Researcher: The target is a cupin domain-containing protein from the Bacteroidota/Chlorobiota group: MKNNSKIIRAHNYTWEGVGRKQYKTDGTAFRDIERFSLLGEGEGELELNCQTRYFEVQPGGYSSLEYHRHPHTVVIIRGSGSMVLGDEVHELNMHDVVYVSPETLHQFHADRGEPLGFLCVVDRYRDKPTVPDPDQAESMLRGTPAEKKARL

The starting binder is a nanobody: QVQLVETGGGLVQPGGSLRLSCTASGFKLRHFAMHWVRQAPGKGLEWLSGIGMSSETIFYADSVKGRFTISRDNAKNTLYLQMNSLQPDDTAVYFCAKSFSFYNIRGIKYWGQGTQVTVSS

Backbone model:
């Protein structure tokens, strides 16, 4: 077993040795969002029960509209934006902490003129996200605060 | 109109069983996470169980795990709670609820009048 203690050095929202990847969820729309997989996917990290990722949404962009059993722990570390959370819309500011509970519809938006960057911690072993179909999305969103913000 | 109607409560002896039903109208049950909560006399609301939009995503409070089983029949638009090994501490009014926020218990806006469960010797 390798000795795997390490420091991943950050420089202006990039991390040495960590590739920038476009985040994708099959069957959904997203725009201008990228992912850095910081911890929990590497060889020798198998005793870690979670994964830590950084996501960055460029201005005008958004993540997939989705729900799933596994929760999210999110810490905003760059800029500002908003999110759909359940049927509500919440402004997000630097250092806000968000808990996305199981089966809660969510989507992050960089809609306040700057990038929105956040750390996201999830279970290592987890279910795949679900994107609501149009009928379900209508049922969940119509007449709610989130109706006009949510993007399929 | 969104409406939830709980039935199946009653008086039962310790160790007994009951099955609660919750019939939904005004929305499709399969589109939402659904929950059972209860309120014992003089107490606050206690979350018991939740079932996700897929019937395979299920959670239980520790106090009922192994004794209660949540399920639903989307064709009948009905949510169920099978309650086994009931004890006096399970005495409460039981409500079903529709969930649409991360404040599942605190943000619940749609539930019925509830159904009374009384467990006594």
């Amino acid at each position: 077993m390798k000795n795997n203690s390490k420091i991943i050095r950050a420089h202006n929202y990039t991390w040495e040795g960590v590739g920038r990847k476009q985040y994708k969820t099959d069957g959904t729309a997203f725009r201008d969002i990228e992912r850095f997989s910081l911890l929990g996917e590497g060889e020798g990290e198998l005793e870690l029960n979670c994964q830590t990722r950084y996501f960055e949404v460029q201005p005008g962009g958004y993540s997939s509209l989705e729900y799933h059993r596994h929760p999210h722990t999110v810490v905003i570390i760059r800029g500002s934006g908003s999110m759909v959370l359940g049927d509500e819309v919440h402004e997000l500011n630097m250092h806000d902490v968000v808990y996305v509970s199981p089966e809660t519809l969510h989507q992050f938006h960089a809609d306040r003129g700057e990038p929105l960057g956040f750390l996201c911690v999830v279970d290592r072993y987890r279910d795949k996200p679900t994107v609501p179909d149009p009928d379900q999305a209508e049922s969940m969103l119509r007449g709610t605060p989130a109706e006009k913000k949510a993007r399929l | 109109q969104v409406q939830l109607v709980e039935t199946g409560g009653g008086l039962v002896q310790p160790g007994g069983s009951l099955r609660l039903s919750c019939t939904a109208s005004g929305f499709k049950l399969r589109h939402f996470a659904m929950h059972w909560v209860r309120q014992a006399p003089g107490k606050g609301l206690e979350w018991l169980s939740g079932i996700g939009m897929s019937s395979e995503t299920i959670f239980y409070a520790d106090s009922v795990k192994g004794r209660f089983t949540i399920s639903r029949d989307n064709a009948k638009n009905t949510l169920y709670l099978q309650m086994n090994s009931l004890q006096p501490d399970d005495t409460a009014v039981y409500f079903c609820a529709k969930s649409f926020s991360f404040y599942n218990i605190r943000g619940i806006k749609y539930w019925g009048q509830g159904t009374q469960v009384t467990v006594s010797s």

Where do they meet?

Modeller: Numbering runs sequentially along each chain, with no antibody scheme. In the binder's CDR1, Lys28 and Arg30 form salt bridges with target Asp135, while His31 and Phe32 lie against the target's helical stretch from Asp135 to Met140. In CDR2, Met53, Thr57 and Phe59 cover target loop residues Tyr67, Arg69, Pro102 and Glu103. In CDR3, Phe100 rests on target Asp87. All structures here are predicted, and the outcomes are computed from them, not measured.

Researcher: I'm worried that R30S, M53P and F102L together might wreck binding. Should I be?

Modeller: Yes, binding is predicted to worsen greatly. In the starting design, binder Arg30 pairs with target Asp135, binder Met53 contacts target Tyr67 and makes a backbone hydrogen bond to Glu103, and binder Phe102 grazes target Ser101 and Thr104. Proline could disturb that backbone bond, but this candidate has no reliable pose, and the blame can't be divided. The start remains the incumbent.

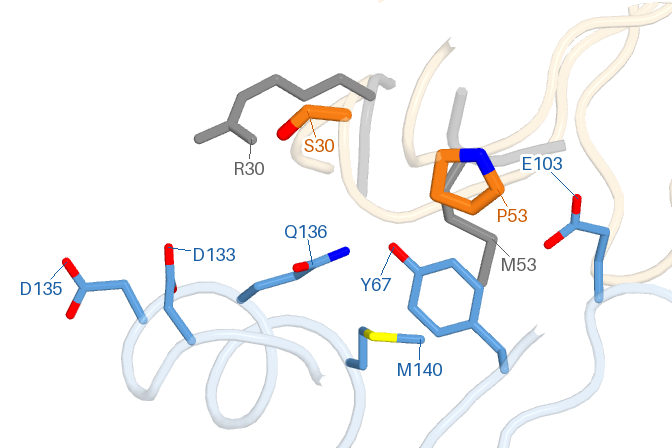
Binder replacements M53P and R30S with target Tyr67, Glu103 and Asp135, showing old side chains in gray, new ones in orange and target residues in blue. Throughout, dashed lines are the polar contacts of just the one model drawn; the text goes by what most predictions agree on, which may be fewer bonds.

Researcher: True or false: a candidate with M53L, F100L and S101Q would outperform the incumbent.

Modeller: False, the two are predicted to tie. Binder Leu53 keeps methionine's contacts, and Leu100 reaches target Gly86 and Met140 as well as Asp87. Binder Gln101 hydrogen-bonds to the backbone of target Leu85, and binder Ser54 to target Glu103. However, binder His31, Thr57 and Phe59 each lose some packing, perhaps cancelling the gains. The incumbent stays.

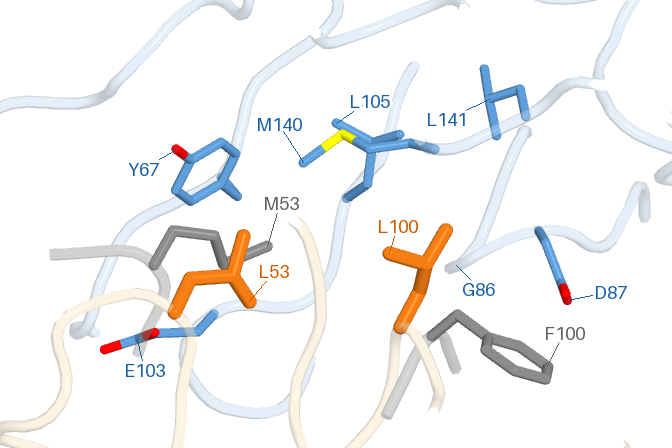
M53L and F100L with target Tyr67, Asp87, Glu103 and Met140.

Researcher: Is G52K a gain-of-affinity replacement?

Modeller: No, predicted affinity falls sharply, so it is dropped. Binder Gly52, in CDR2, just brushes target Glu103. Lysine might seem a natural partner for that acid, but no convincing complex emerges. Possibly there is no room for a long side chain.

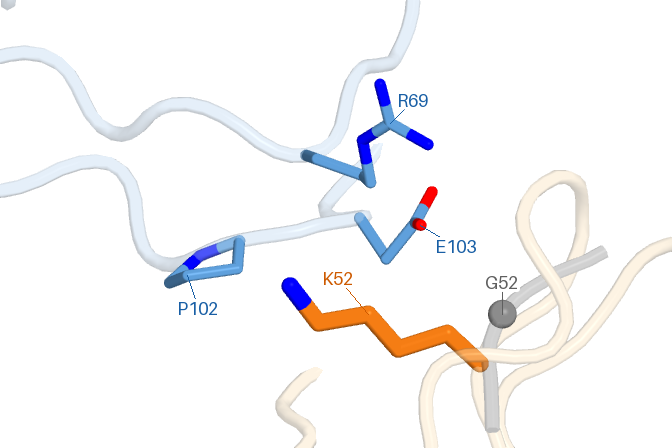
G52K with target Arg69, Pro102 and Glu103.

Researcher: After F100Y and N104D, how well does this binder bind?

Modeller: It is expected to bind about as well as before, and neither is kept. Binder Tyr100 preserves the aromatic contact with target Asp87 and adds Gly86. Binder position 104, also in CDR3, finds no consistent partner as either asparagine or aspartate.

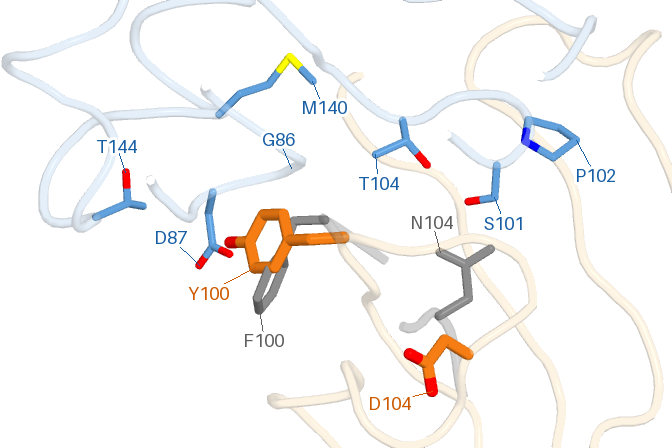
F100Y and N104D with target Gly86, Asp87 and Ser101.

Researcher: What's the verdict on H31R?

Modeller: Unfavourable, with far weaker predicted binding. Binder His31 sits against target Asp135, Gln136 and Ser139, hydrogen-bonding to the serine. Arginine yields no trustworthy pose despite the nearby negative charge, suggesting that the ring's fit matters. Histidine stays.

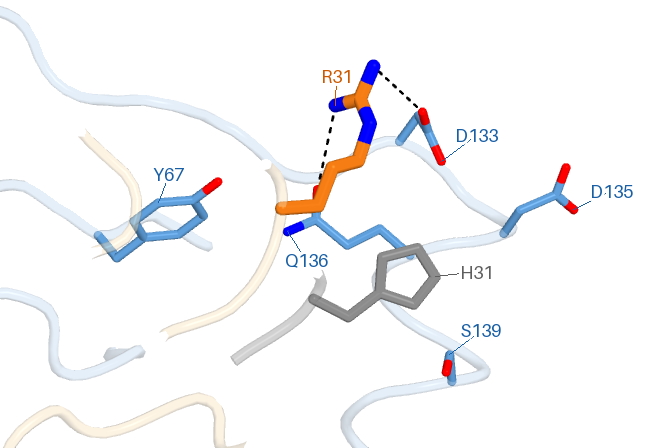
H31R with target Asp135, Gln136 and Ser139.

Researcher: Could T57Q with S101D give the binder a tighter hold?

Modeller: No, the modelled hold is much looser, and both are discarded. Binder Thr57 contacts target Arg69 and hydrogen-bonds to Glu103, while binder Ser101 skims target Ser101 and Thr104. Glutamine may be too long, or aspartate unwelcome near target Glu103, but without a dependable pose these are guesses.

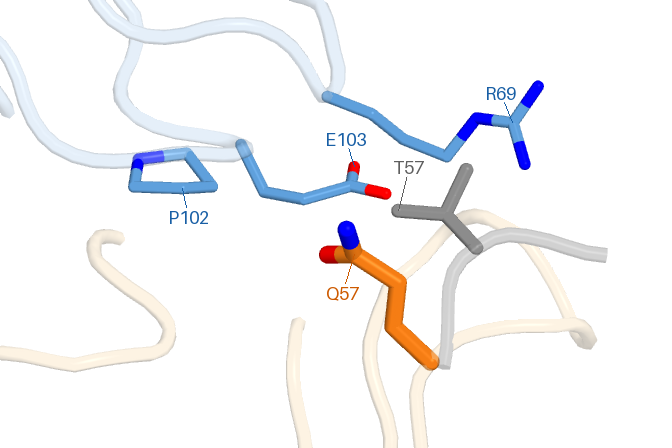
T57Q with target Arg69, Pro102 and Glu103.

Researcher: Should I worry that F102L alone might wreck binding?

Modeller: Yes, binding is predicted to worsen, so the incumbent stands. Binder Phe102 only grazes target Ser101 and Thr104, yet the leucine candidate cannot be placed with confidence. Those faint contacts don't explain the loss.

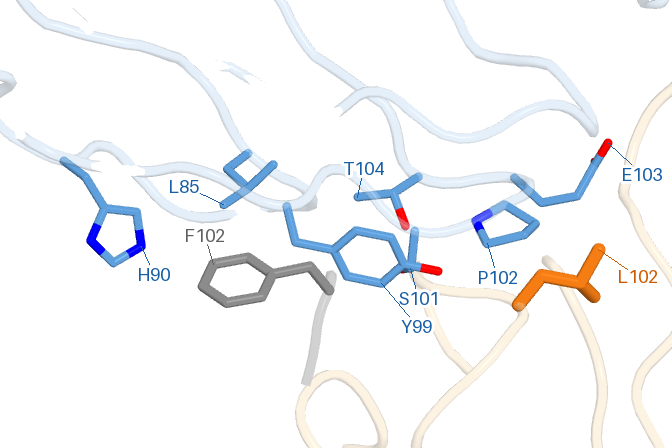
F102L, laid onto the earlier design's pose, with target Ser101, Glu103 and Thr104.

Researcher: True or false: the F100N candidate would outperform the incumbent.

Modeller: True, it is predicted to bind better and becomes the incumbent. The ring resting on target Asp87 gives way to a small amide lightly touching target Gly86, Asp87, Glu103, Thr104, Leu105 and Met140. A compact polar residue may suit these surroundings better than phenylalanine, leucine or tyrosine, though such light contacts leave the reason uncertain.

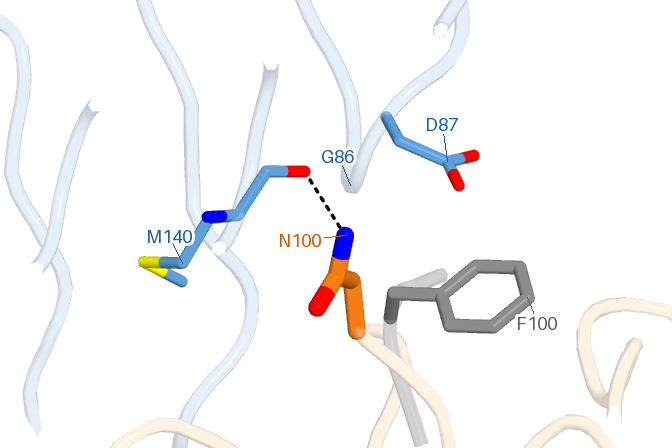
F100N with target Gly86, Asp87 and Met140.

Researcher: Do E56G and Y103G together bring a gain in affinity?

Modeller: Yes, computed affinity improves, and both carry forward. Binder position 56, in CDR2, hardly meets target Arg69 before or after, and binder position 103, in CDR3, loses its slight contact with target Ser101. The gains appear elsewhere: binder Met53 reaches target Met140, and binder Ser54 hydrogen-bonds to target Glu103. Glycine's flexibility may let the loops settle, but neither replacement can be credited alone.

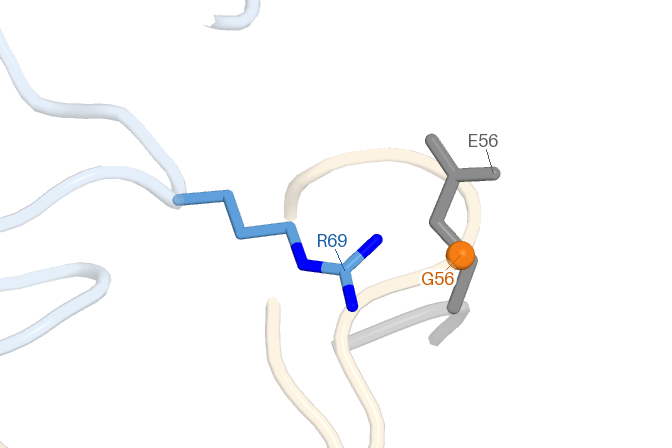
E56G with target Arg69.

Researcher: After S54H, G56E and F102L, how well does it bind?

Modeller: Better than before, by prediction, making this the new incumbent. Binder His54 retains serine's hydrogen bonds to target Glu103, adds one to Thr130, and lies against Tyr67 and Arg69. The restored binder Glu56 now forms a salt bridge with that arginine. Binder Leu102 keeps the packing against target Glu103 that phenylalanine has by now acquired, and adds a bond between their backbones.

Binder Asn100 also gains hydrogen bonds to the target backbone at Gly86, Leu105 and Met140, although binder Met53 and Thr57 lose some packing. F102L is unfavourable alone in the starting design, so either its effect depends on context or its companions outweigh it.

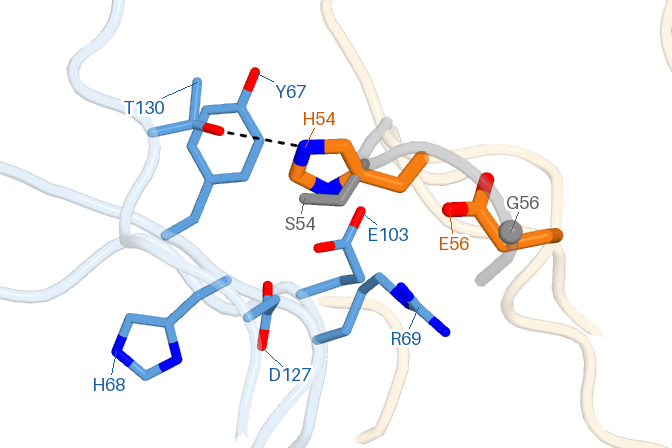
S54H and G56E with target Tyr67, Arg69, Glu103 and Thr130.

Researcher: What's the verdict on H31T with S101N?

Modeller: Strongly unfavourable for predicted binding, so neither is adopted. Binder Thr31 touches target Gln136 and Met140 but loses histidine's contacts with Asp135 and Ser139. Binder Asn101 keeps serine's hydrogen bond to target Thr104 and adds one to target Ser101. Elsewhere, binder Lys28 loses its salt bridge to target Asp135, and binder Asn100 its bond to target Gly86. The reduced contact with the helix is a plausible cause, though H31T isn't isolated.

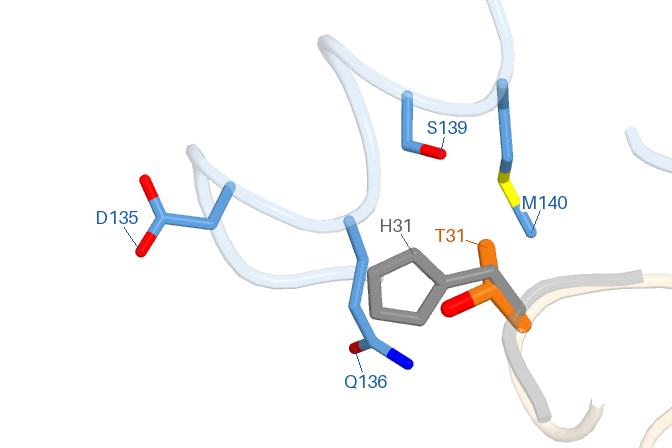
H31T with target Asp135, Gln136, Ser139 and Met140.

Researcher: Could E56I and G103L tighten the hold?

Modeller: No, a far looser hold is predicted, and the incumbent stays. Binder Ile56 still touches target Arg69 but cannot pair with its charge, and binder His54 loses contact with that arginine. Binder Leu103 brushes only target Ser101, whereas glycine also skims Pro102 and Thr104. The lost salt bridge, the added bulk or both could be responsible.

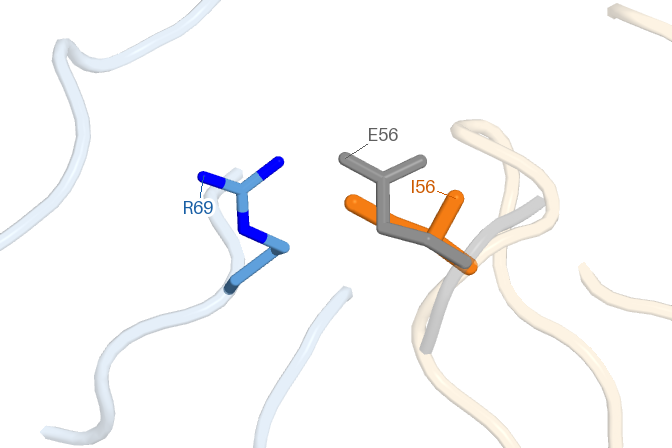
E56I with target Arg69.

Researcher: I'm worried N100M might harm binding. Should I be?

Modeller: Yes, binding is expected to weaken, so asparagine remains. Binder Met100 fits against target Gly86, Asp87 and Met140 and keeps the backbone bond with Leu105, but the hydrogen bonds to Gly86 and Met140 vanish. Binder Lys109 also loses a salt bridge to target Asp87, and binder Leu102 shifts its backbone bond from target Glu103 to Pro102. Hydrophobic packing seems a poor substitute for the amide's bonds.

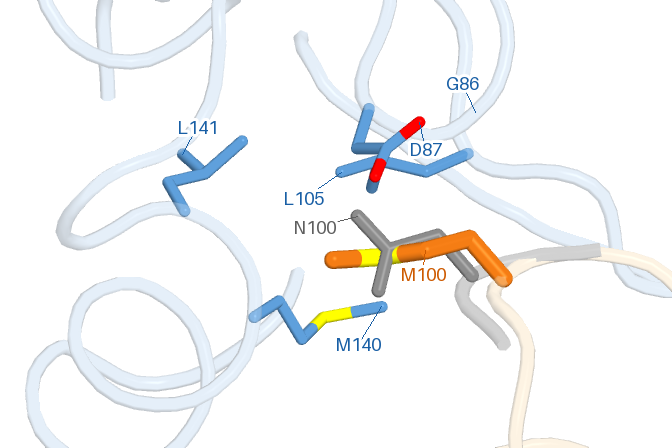
N100M with target Gly86, Asp87, Leu105 and Met140.

Researcher: True or false: H31S would outperform the incumbent.

Modeller: False, it is predicted to underperform and is set aside. Binder Ser31 still hydrogen-bonds to target Ser139 but lacks the ring's packing along the helix. Binder Arg30 gains a salt bridge to target Asp133, while binder His54 and Glu56 lose contact with target Arg69. The Ser139 bond alone is apparently not enough.

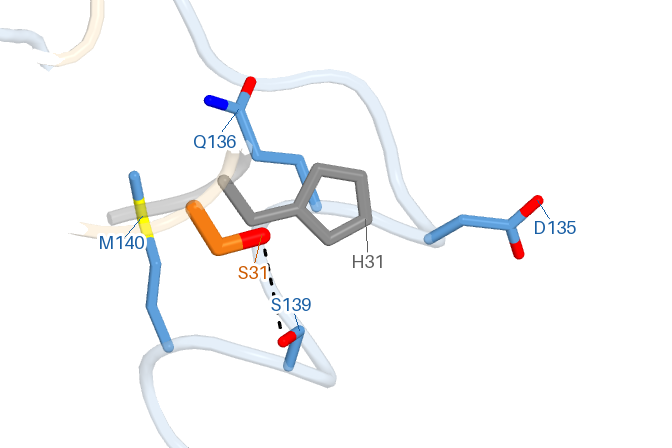
H31S with target Asp135, Gln136 and Ser139.

Researcher: Is N104F a gain-of-affinity replacement?

Modeller: No, predicted affinity is about unchanged, and it isn't kept. Binder Asn104 scarcely reaches target Ser101, and phenylalanine adds only a glancing contact with target Glu88, consistent with a position at the interface's edge.

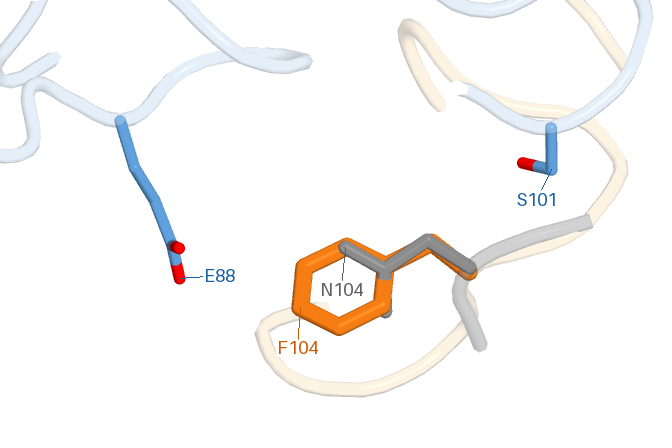
N104F with target Glu88 and Ser101.

Researcher: Which candidate ranks best overall?

Modeller: The one carrying S54H, F100N, F102L and Y103G, with Glu56 restored, which is predicted to bind far better than the start: QVQLVETGGGLVQPGGSLRLSCTASGFKLRHFAMHWVRQAPGKGLEWLSGIGMHSETIFYADSVKGRFTISRDNAKNTLYLQMNSLQPDDTAVYFCAKSNSLGNIRGIKYWGQGTQVTVSS

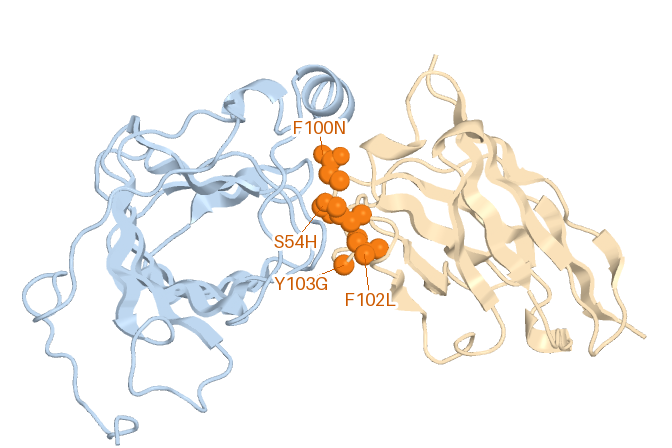
The final complex, with the target pale blue, the binder pale orange and side chains that differ from the start as orange spheres.

Researcher: What does this target want from a binder?

Modeller: Along the target helix, the predictions favor binder His31 for both packing and hydrogen bonding, supported by aromatic Phe32 and positive Lys28. Around target Tyr67, Arg69 and Glu103, they favor a binder with methionine or leucine at 53, a hydrogen-bonding histidine at 54 and an acid at 56, with Thr57 and Phe59 packing alongside. In CDR3, they favor a small amide at 100 bonding to target backbone, accompanied by Ser101, Leu102 and Gly103, while Lys109 pairs with target Asp87 and Glu88.

They argue against replacing binder His31, putting lysine at 52 or making position 100 hydrophobic. Proline at 53, isoleucine at 56, glutamine at 57, aspartate at 101 and leucine at 103 also look risky, though each appears only alongside other replacements.